Scientist: The target is a plasmid stabilization system protein from Myxococcota.

Target sequence: MRLRFHPLARIEYVEAIVYLEQRREGYGERFEAEVDAVLDRARHFPRSGAQVPGFPSQVDVRAFPLRVFRYTLMVGFEGDSAVVYAVAHQQRRPSYWKDRA

Starting nanobody, numbered sequentially along the chain: EVQLVESGGGLVQPGGSLRLSCAASRFTSSIKWLYWVRQAPGKGLEWVSEIDPYENTKKYPDSVKGRFTISRDNAKNTLYLQMNSLRPEDTAVYYCAAIARVRRRSRSYIWVYYRGQGTLVTVSS

In silico complex, binder last:
């Protein structure tokens, strides 16, 4: 399964890394590691994520929260492809990213 | 540290053109992506262009494809956005941004993000 980031999700991912590293040295690397692990599970087990409502039935979008950091990865699946649509801090407005899908 | 400063925004009529510039304090090989993004009043951030400087690959969302062109001049450390056939829905603050992978003293690499302060584009008759 091929996985890539939407450009805004990539920006959010890097912004999160910078923010966390500023809070504590090494947190950025830990965030990268947790994101990698969560995305690896998402590639192998797409249905393990909570289904995100508000999309047509042909669009399968799932939420994968991080355990350690207060972020959720929003991943859309279509065929053998996956796109990370958001790296969302849990305090942000719900659904702010949904027009990316 | 990289600093980015946008210019070239202003008021333009629908159908008009503008060219935005983003002056960088320096371009380094650590930069992996360069972007233009925008934020309309009351709306979230929207991506409008991306360039991969190593492969010179340019990407656009459907909303601007065919009307906007991203380019760069490495000698001048400047990123451009040529905007043609402007529409009222293109009204926004436009930002340039860069994502870089830089080496830390510990020999590990980290991602860093730079964004300018923005330039306002208003498309109105």
């Amino acid at each position: 399964m091929r996985l890539r980031f939407h450009p805004l999700a990539r920006i959010e991912y890097v912004e999160a890394i910078v923010y966390l590293e500023q809070r504590r040295e090494g947190y950025g690397e830990r965030f990268e590691a947790e994101v990698d692990a969560v995305l690896d599970r998402a590639r192998h087990f797409p249905r393990s994520g909570a289904q995100v409502p508000g999309f047509p039935s042909q669009v399968d979008v799932r939420a994968f929260p991080l355990r350690v950091f207060r972020y959720t990865l929003m991943v859309g699946f279509e065929g053998d492809s996956a796109v990370v649509y958001a790296v969302a801090h849990q305090q942000r407005r719900p659904s702010y990213w949904k027009d990316r899908a | 540290e990289v600093q980015l400063v946008e210019s070239g925004g202003g008021l333009v009529q629908p159908g008009g053109s503008l060219r935005l510039s983003c002056a960088a304090s320096r371009f380094t090989s650590s930069i992996k992506w360069l972007y233009w993004v925008r934020q309309a009043p009351g709306k979230g951030l929207e991506w409008v262009s991306e360039i991969d400087p190593y492969e010179n690959t340019k990407k656009y969302p459907d909303s601007v494809k065919g009307r906007f062109t991203i380019s760069r001049d490495n000698a001048k450390n400047t990123l451009y956005l040529q905007m043609n056939s402007l529409r009222p829905e293109d009204t926004a603050v436009y930002y340039c941004a860069a994502i870089a992978r830089v080496r830390r003293r510990s020999r590990s690499y980290i991602w860093v993000y730079y964004r300018g302060q923005g330039t306002l584009v208003t498309v109105s008759s």

Colleague: Every structure and effect here is computed rather than measured, with each outcome reflecting how a model rates the predicted interface.

Scientist: The first mutant is Ile99Ser, in the binder's CDR3. The isoleucine rests against target Arg10, Ile11 and Val14. What happens?

Colleague: The modelled interface deteriorates sharply, and the binder can no longer be placed with confidence. Serine is probably too small and polar to cover that largely nonpolar stretch of helix. The starting sequence remains the working design.

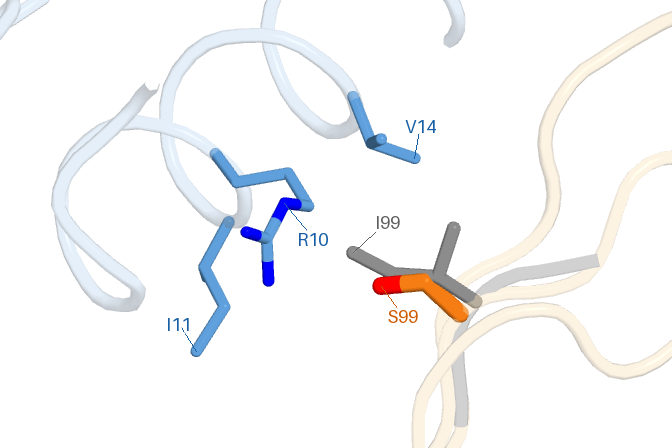
Ile99Ser is shown with the old side chain in gray, the new one in orange, and target Arg10, Ile11 and Val14 in blue. Only one of the repeated predictions is pictured each time, with dashes for its possible hydrogen bonds; the text counts only contacts that most of the models share.

Scientist: What about Tyr35Trp, Arg101Ser and Tyr113His together? In CDR1, Tyr35 touches target Pro7 and Ile11 and hydrogen-bonds to Arg10. In CDR3, Arg101 forms a salt bridge with target Glu32, and Tyr113 lies against target Ile11, Val14 and Glu15.

Colleague: This mutant comes out far behind in the prediction. There is no reliable bound structure to inspect. Crowding, a lost charge pair or poorer packing could each contribute.

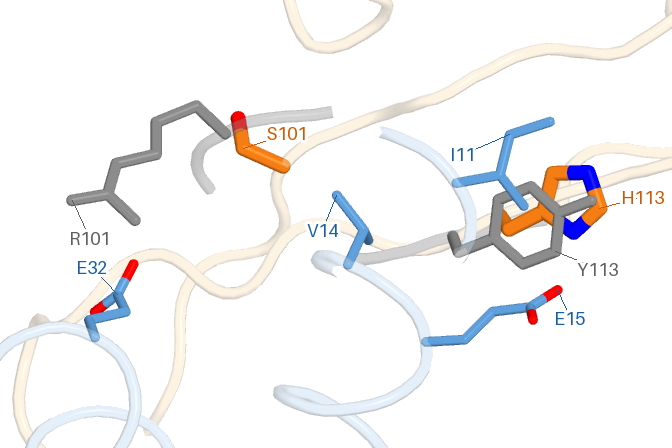
Tyr113His and Arg101Ser appear with target Ile11, Val14, Glu15 and Glu32.

Scientist: Trp111, in CDR3, leans on target Val14 and Ile17. How does Trp111Val fare?

Colleague: It is less likely to bind, by the model. Valine reaches both residues, but presumably buries less surface than the broad indole ring. Binder Arg104 also loses its salt bridge to target Glu29.

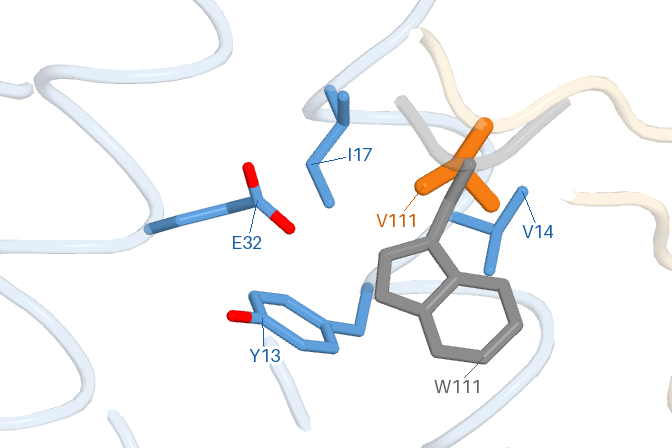
Trp111Val is drawn beside target Tyr13, Val14, Ile17 and Glu32.

Scientist: And Ser108Ala? That CDR3 serine hydrogen-bonds to target Glu29.

Colleague: The prediction is essentially unchanged, and serine stays. Alanine makes no lasting contact, and binder Arg104 lets go of target Glu29 too, so bonds to that glutamate seem dispensable.

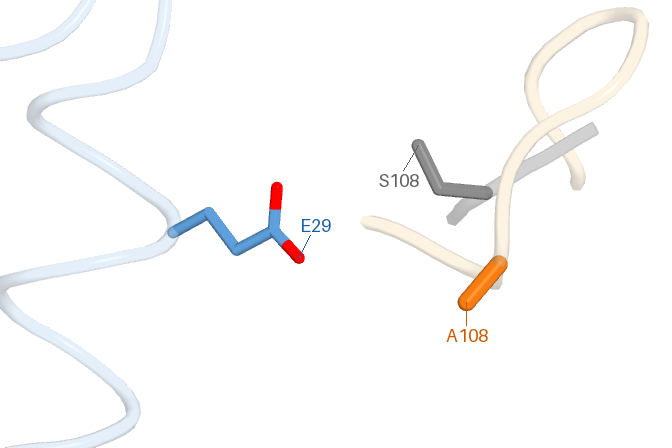
Ser108Ala is shown near target Glu29.

Scientist: Pro53, in CDR2, has no stable contact with the target. What does Pro53Val do?

Colleague: The modelled interaction gets much stronger, and this mutant becomes the working design. Valine doesn't engage the target either, so the contacts offer no explanation. Releasing proline's backbone constraint might let the loop settle differently.

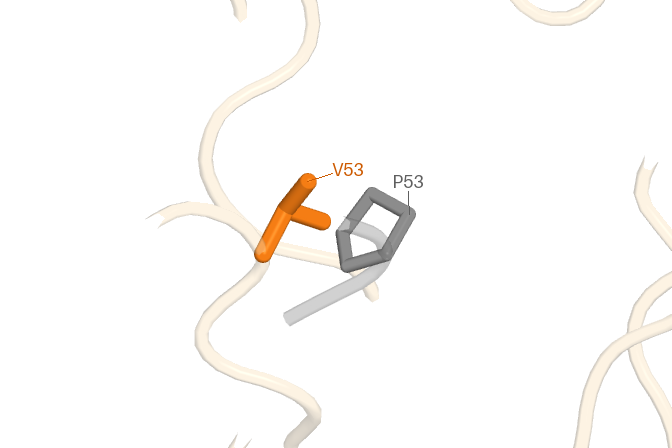
Pro53Val is shown with no target residue close enough to draw.

Scientist: What if Trp111Glu replaces the ring lying against target Val14 and Ile17?

Colleague: That is computed to be strongly unfavorable. Glutamate keeps only Val14. Binder Arg101 also loses its bridge to target Glu32, and binder Ile110 its contact with target Glu21. A negative charge likely suits neither the hydrophobic patch nor its acidic surroundings.

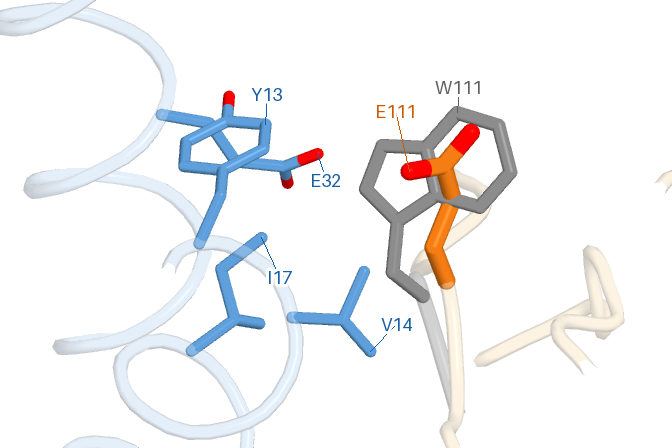
Trp111Glu appears with target Tyr13, Val14, Ile17 and Glu32.

Scientist: How about Arg103Lys, at a CDR3 position with no regular target partner?

Colleague: It comes out level with the working design and isn't adopted. Lysine finds no partner either, and it preserves the charge, which probably explains the indifference.

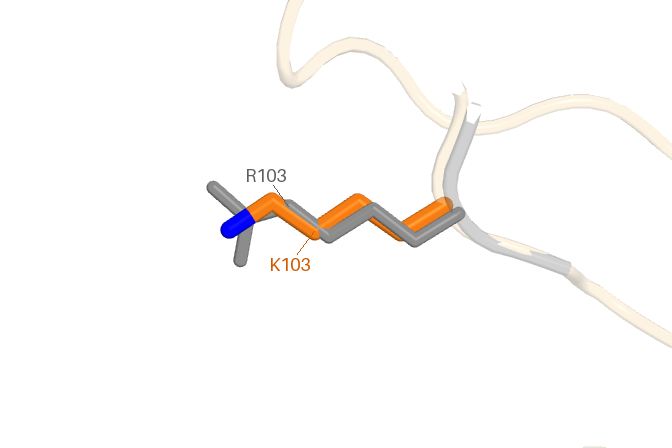
Arg103Lys is shown with no target residue in drawing range.

Scientist: Take Trp33Leu, Arg101Asn and Tyr113Asp together. Trp33, in CDR1, lies against target Arg10, Arg101 pairs with target Glu32, and Tyr113 now touches target Ile11 and Glu15. What is the result?

Colleague: By the model, this mutant is far less likely to bind, and no dependable arrangement emerges. Aspartate beside target Glu15 could be repelled, but that can't be separated from losing the tryptophan ring or the arginine's charge.

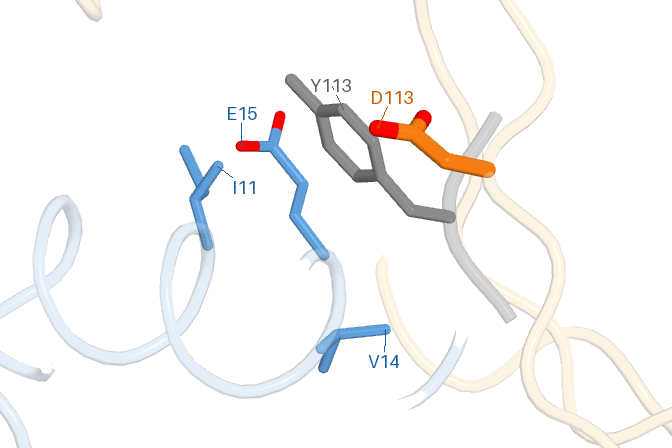
Tyr113Asp is drawn with target Ile11, Val14 and Glu15.

Scientist: What of Tyr35Phe, Ile99Leu and Ile110Leu? Tyr35 meets target Pro7 and Ile11 and hydrogen-bonds to Arg10. Ile99 covers target Arg10, Ile11 and Val14, and Ile110, also in CDR3, touches target Ile17 and Glu21.

Colleague: The modelled interaction gets much weaker, leaving the binder's position uncertain. These substitutions are chemically conservative, yet phenylalanine lacks the hydroxyl and leucine branches differently from isoleucine. Precise fit seems to matter, though at which position is unclear.

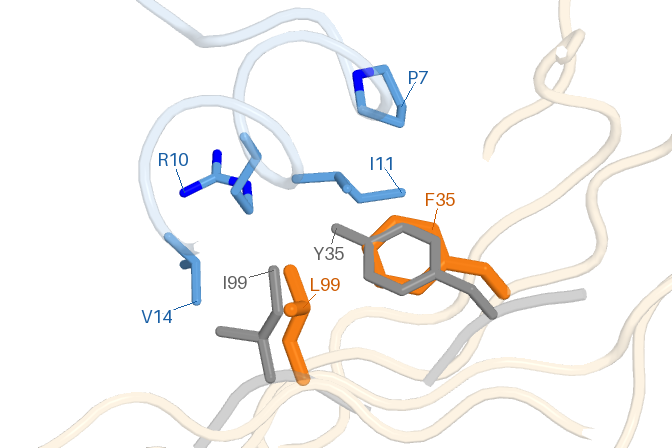
Ile99Leu and Tyr35Phe appear with target Pro7, Arg10, Ile11 and Val14.

Scientist: Suppose Ile99Ser comes with Arg104Tyr and Ser108Gly, all in CDR3. Ile99 sits on that same patch, Arg104 forms salt bridges with target Glu21 and Glu25, and Ser108 bonds to target Glu29.

Colleague: The combination falls far behind in the prediction. Ser99 only grazes target Val14, and Gly108 holds nothing. Tyr104 hydrogen-bonds to target Glu21 and rests against it and Glu29, while binder Arg105 gains contact with target Glu25. Ile99Ser is the likeliest cause, given its effect alone, although the others may contribute.

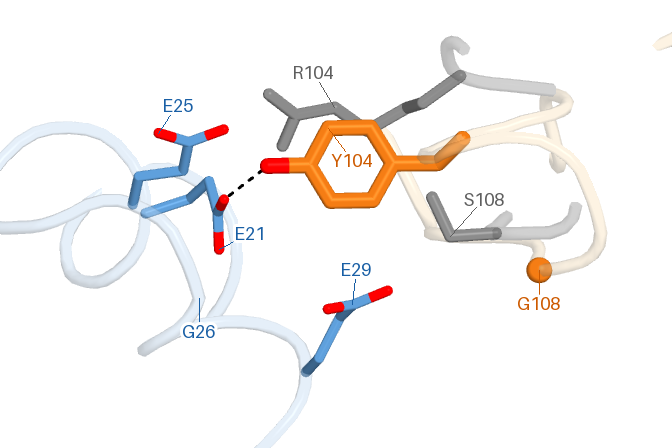
Arg104Tyr and Ser108Gly are shown with target Glu21, Glu25, Gly26 and Glu29.

Scientist: Back at the tryptophan over target Val14 and Ile17, what does Trp111Met give?

Colleague: The modelled interface deteriorates. Methionine touches both residues, but the bridge from binder Arg101 to target Glu32 disappears. As with valine, being hydrophobic seems insufficient, and the large ring may also support neighboring CDR3 contacts.

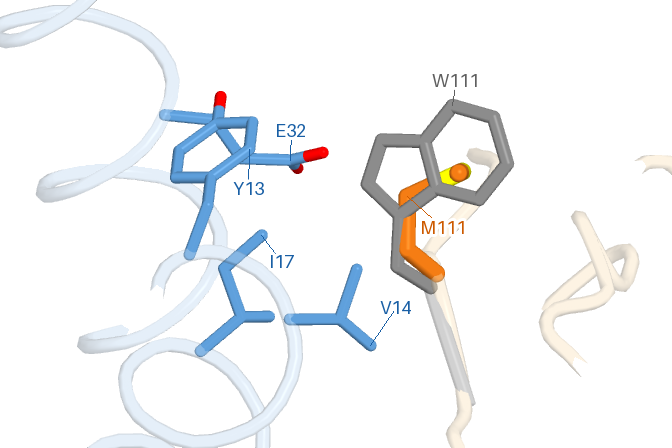
Trp111Met is drawn beside target Tyr13, Val14, Ile17 and Glu32.

Scientist: Glu50, in CDR2, makes a salt bridge with target Arg10. How does Glu50Gly compare?

Colleague: It is computed to be unfavorable. Glycine loses the bridge, and binder Tyr35 loses its hydrogen bond to the same arginine, although framework Leu45 picks up contact with target Leu8. The glutamate may help hold that arginine in position.

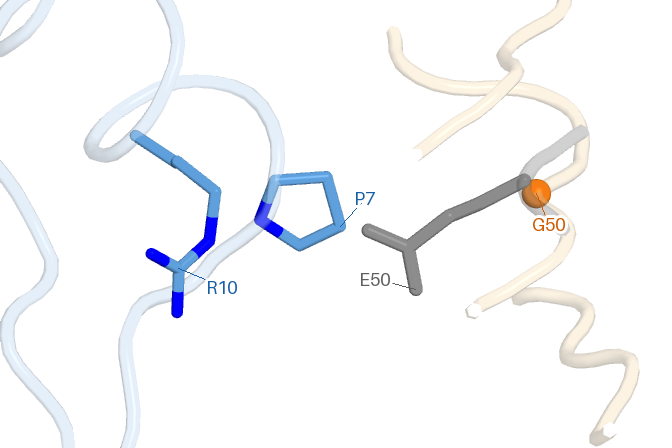
Glu50Gly appears with target Pro7 and Arg10.

Scientist: Now Asp52Glu and Tyr54Asp in CDR2, with Arg103Lys. None of the old residues touches the target consistently. What happens?

Colleague: This mutant comes out ahead in the prediction, and all three substitutions join Val53 in the working design. The new residues make no persistent contacts that would explain it. Arg103Lys was neutral alone, which points toward the CDR2 pair without singling out either one.

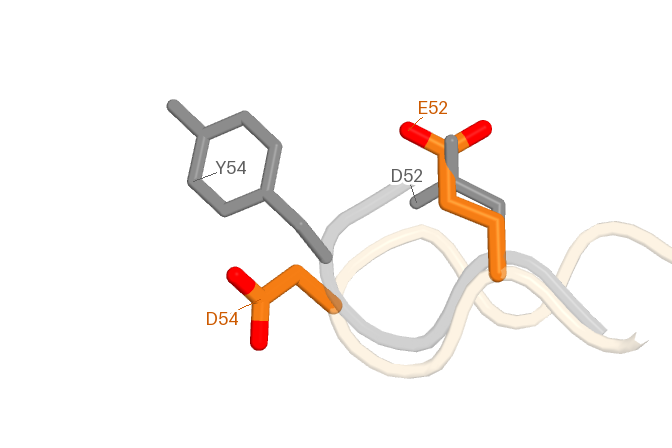
Asp52Glu and Tyr54Asp are shown with no target residue near enough to draw.

Scientist: What about Trp33Val, where the tryptophan lies against target Arg10?

Colleague: Binding becomes much less likely, by the model. Valine still touches the arginine, while binder Glu50 loses contact with target Pro7. A flat aromatic face can stack against arginine's charged group, and a small branched side chain is probably a poor replacement.

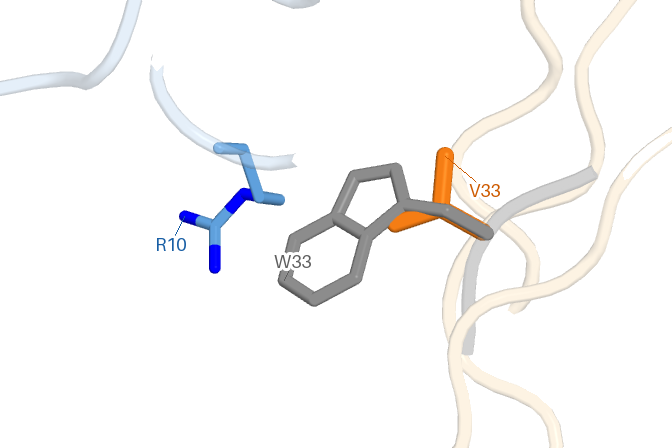
Trp33Val is drawn beside target Arg10.

Scientist: Consider Arg105Lys, Ser108Tyr and Ile110Lys in CDR3. Arg105 now pairs with target Glu25, Ser108 just brushes target Glu29, and Ile110 rests on target Ile17 and Glu21.

Colleague: The modelled interaction gets weaker. Neither lysine keeps hold of the target, and Tyr108 only skims target Glu21. Binder Arg104 loses its bridge to that glutamate, though binder Trp111 gains a hydrogen bond to target Glu32. Lost packing and lost charge pairs are both plausible causes.

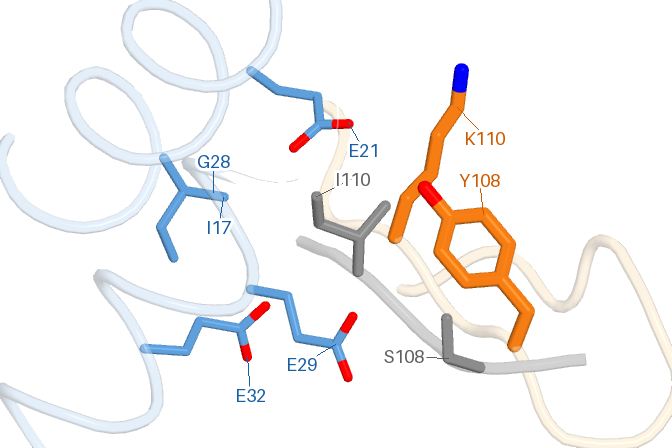
Ile110Lys and Ser108Tyr appear with target Ile17, Glu21, Gly28, Glu29 and Glu32.

Scientist: And Arg104Ser alone? The arginine bridges to target Glu21 and Glu25.

Colleague: The prediction hardly moves, and the working design keeps arginine. Serine has no stable contact, so those bridges apparently add little, perhaps because water competes well for exposed charges.

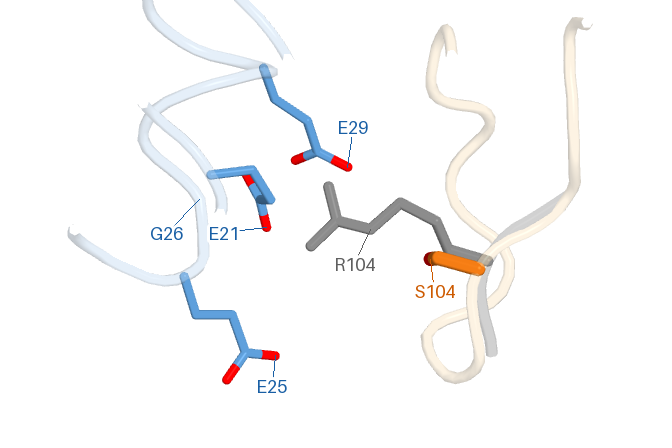
Arg104Ser is shown with target Glu21, Glu25, Gly26 and Glu29.

Scientist: What does Trp33Phe do at the contact with target Arg10?

Colleague: It is computed to be about neutral, so tryptophan stays. Phenylalanine also lies against the arginine. Set beside the valine result, this suggests that an aromatic face is what counts.

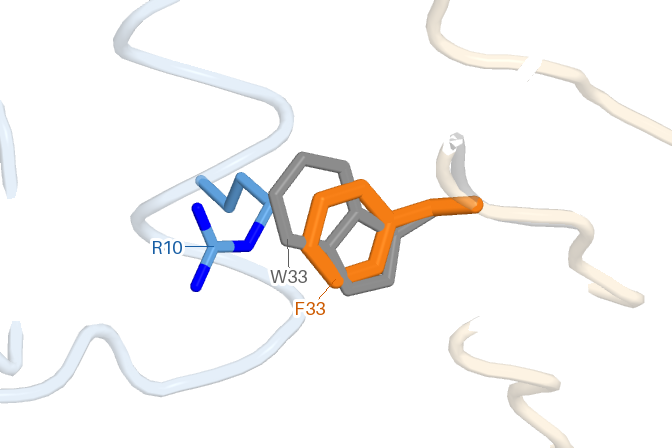
Trp33Phe is drawn next to target Arg10.

Scientist: Tyr113 touches target Ile11 and Glu15 in the working design. How does Tyr113Ile fare?

Colleague: The modelled interface improves, and the substitution is kept. Isoleucine retains both contacts and adds target Val14, although binder Glu50 loses contact with target Pro7. A compact aliphatic side chain probably nests better against the helix's hydrophobic face.

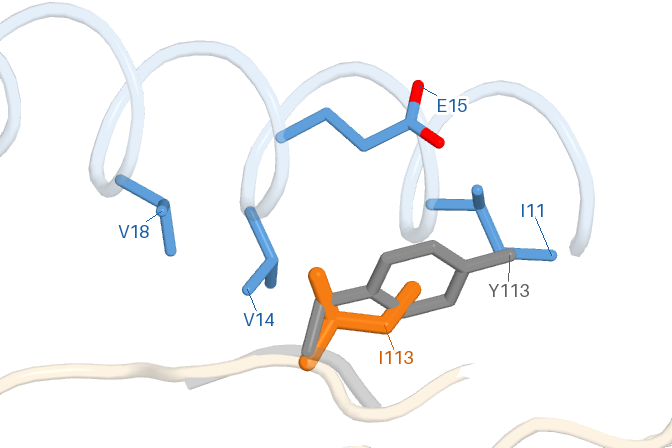
Tyr113Ile appears with target Ile11, Val14, Glu15 and Val18.

Scientist: Which design is best overall?

Colleague: The one carrying Asp52Glu, Pro53Val, Tyr54Asp, Arg103Lys and Tyr113Ile. It comes out far ahead of the start in the prediction, with a confidently modelled interface.

Final sequence: EVQLVESGGGLVQPGGSLRLSCAASRFTSSIKWLYWVRQAPGKGLEWVSEIEVDENTKKYPDSVKGRFTISRDNAKNTLYLQMNSLRPEDTAVYYCAAIARVKRRSRSYIWVIYRGQGTLVTVSS

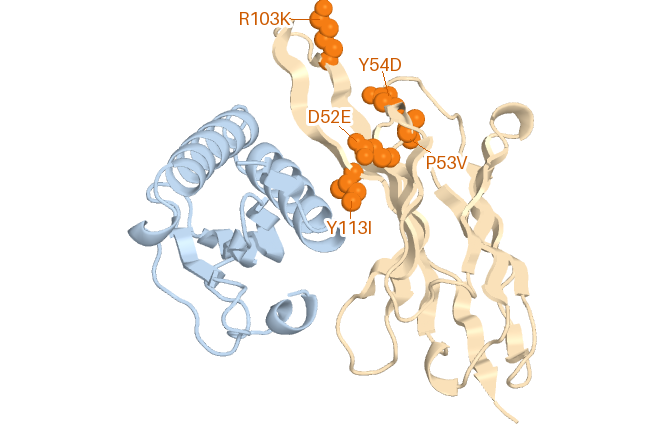
The whole final complex shows the target in pale blue, the binder in pale orange, and side chains that differ from the start as orange spheres.

Scientist: So what does this target want from a binder?

Colleague: The predictions favor close nonpolar packing along the target helix from Pro7 to Ile17. On the binder, that means isoleucine at 99 and 113, tryptophan at 111, and an aromatic ring at 33 against target Arg10. Binder Tyr35, Ile110 and framework Leu45 and Trp47 extend that surface, though no mutant isolates their contributions.

Glutamate is favored over glycine at binder position 50, even though its salt bridge isn't among the final design's contacts. Binder Arg101 and Arg104 pair with the target's glutamates, but Arg104, like Ser108, appears replaceable. CDR2 also matters away from the contacts, with valine preferred to proline at 53.

The predictions argue against serine at 99, valine at 33, and smaller or especially acidic residues at 111. They also advise against changing several packing residues at once, even conservatively.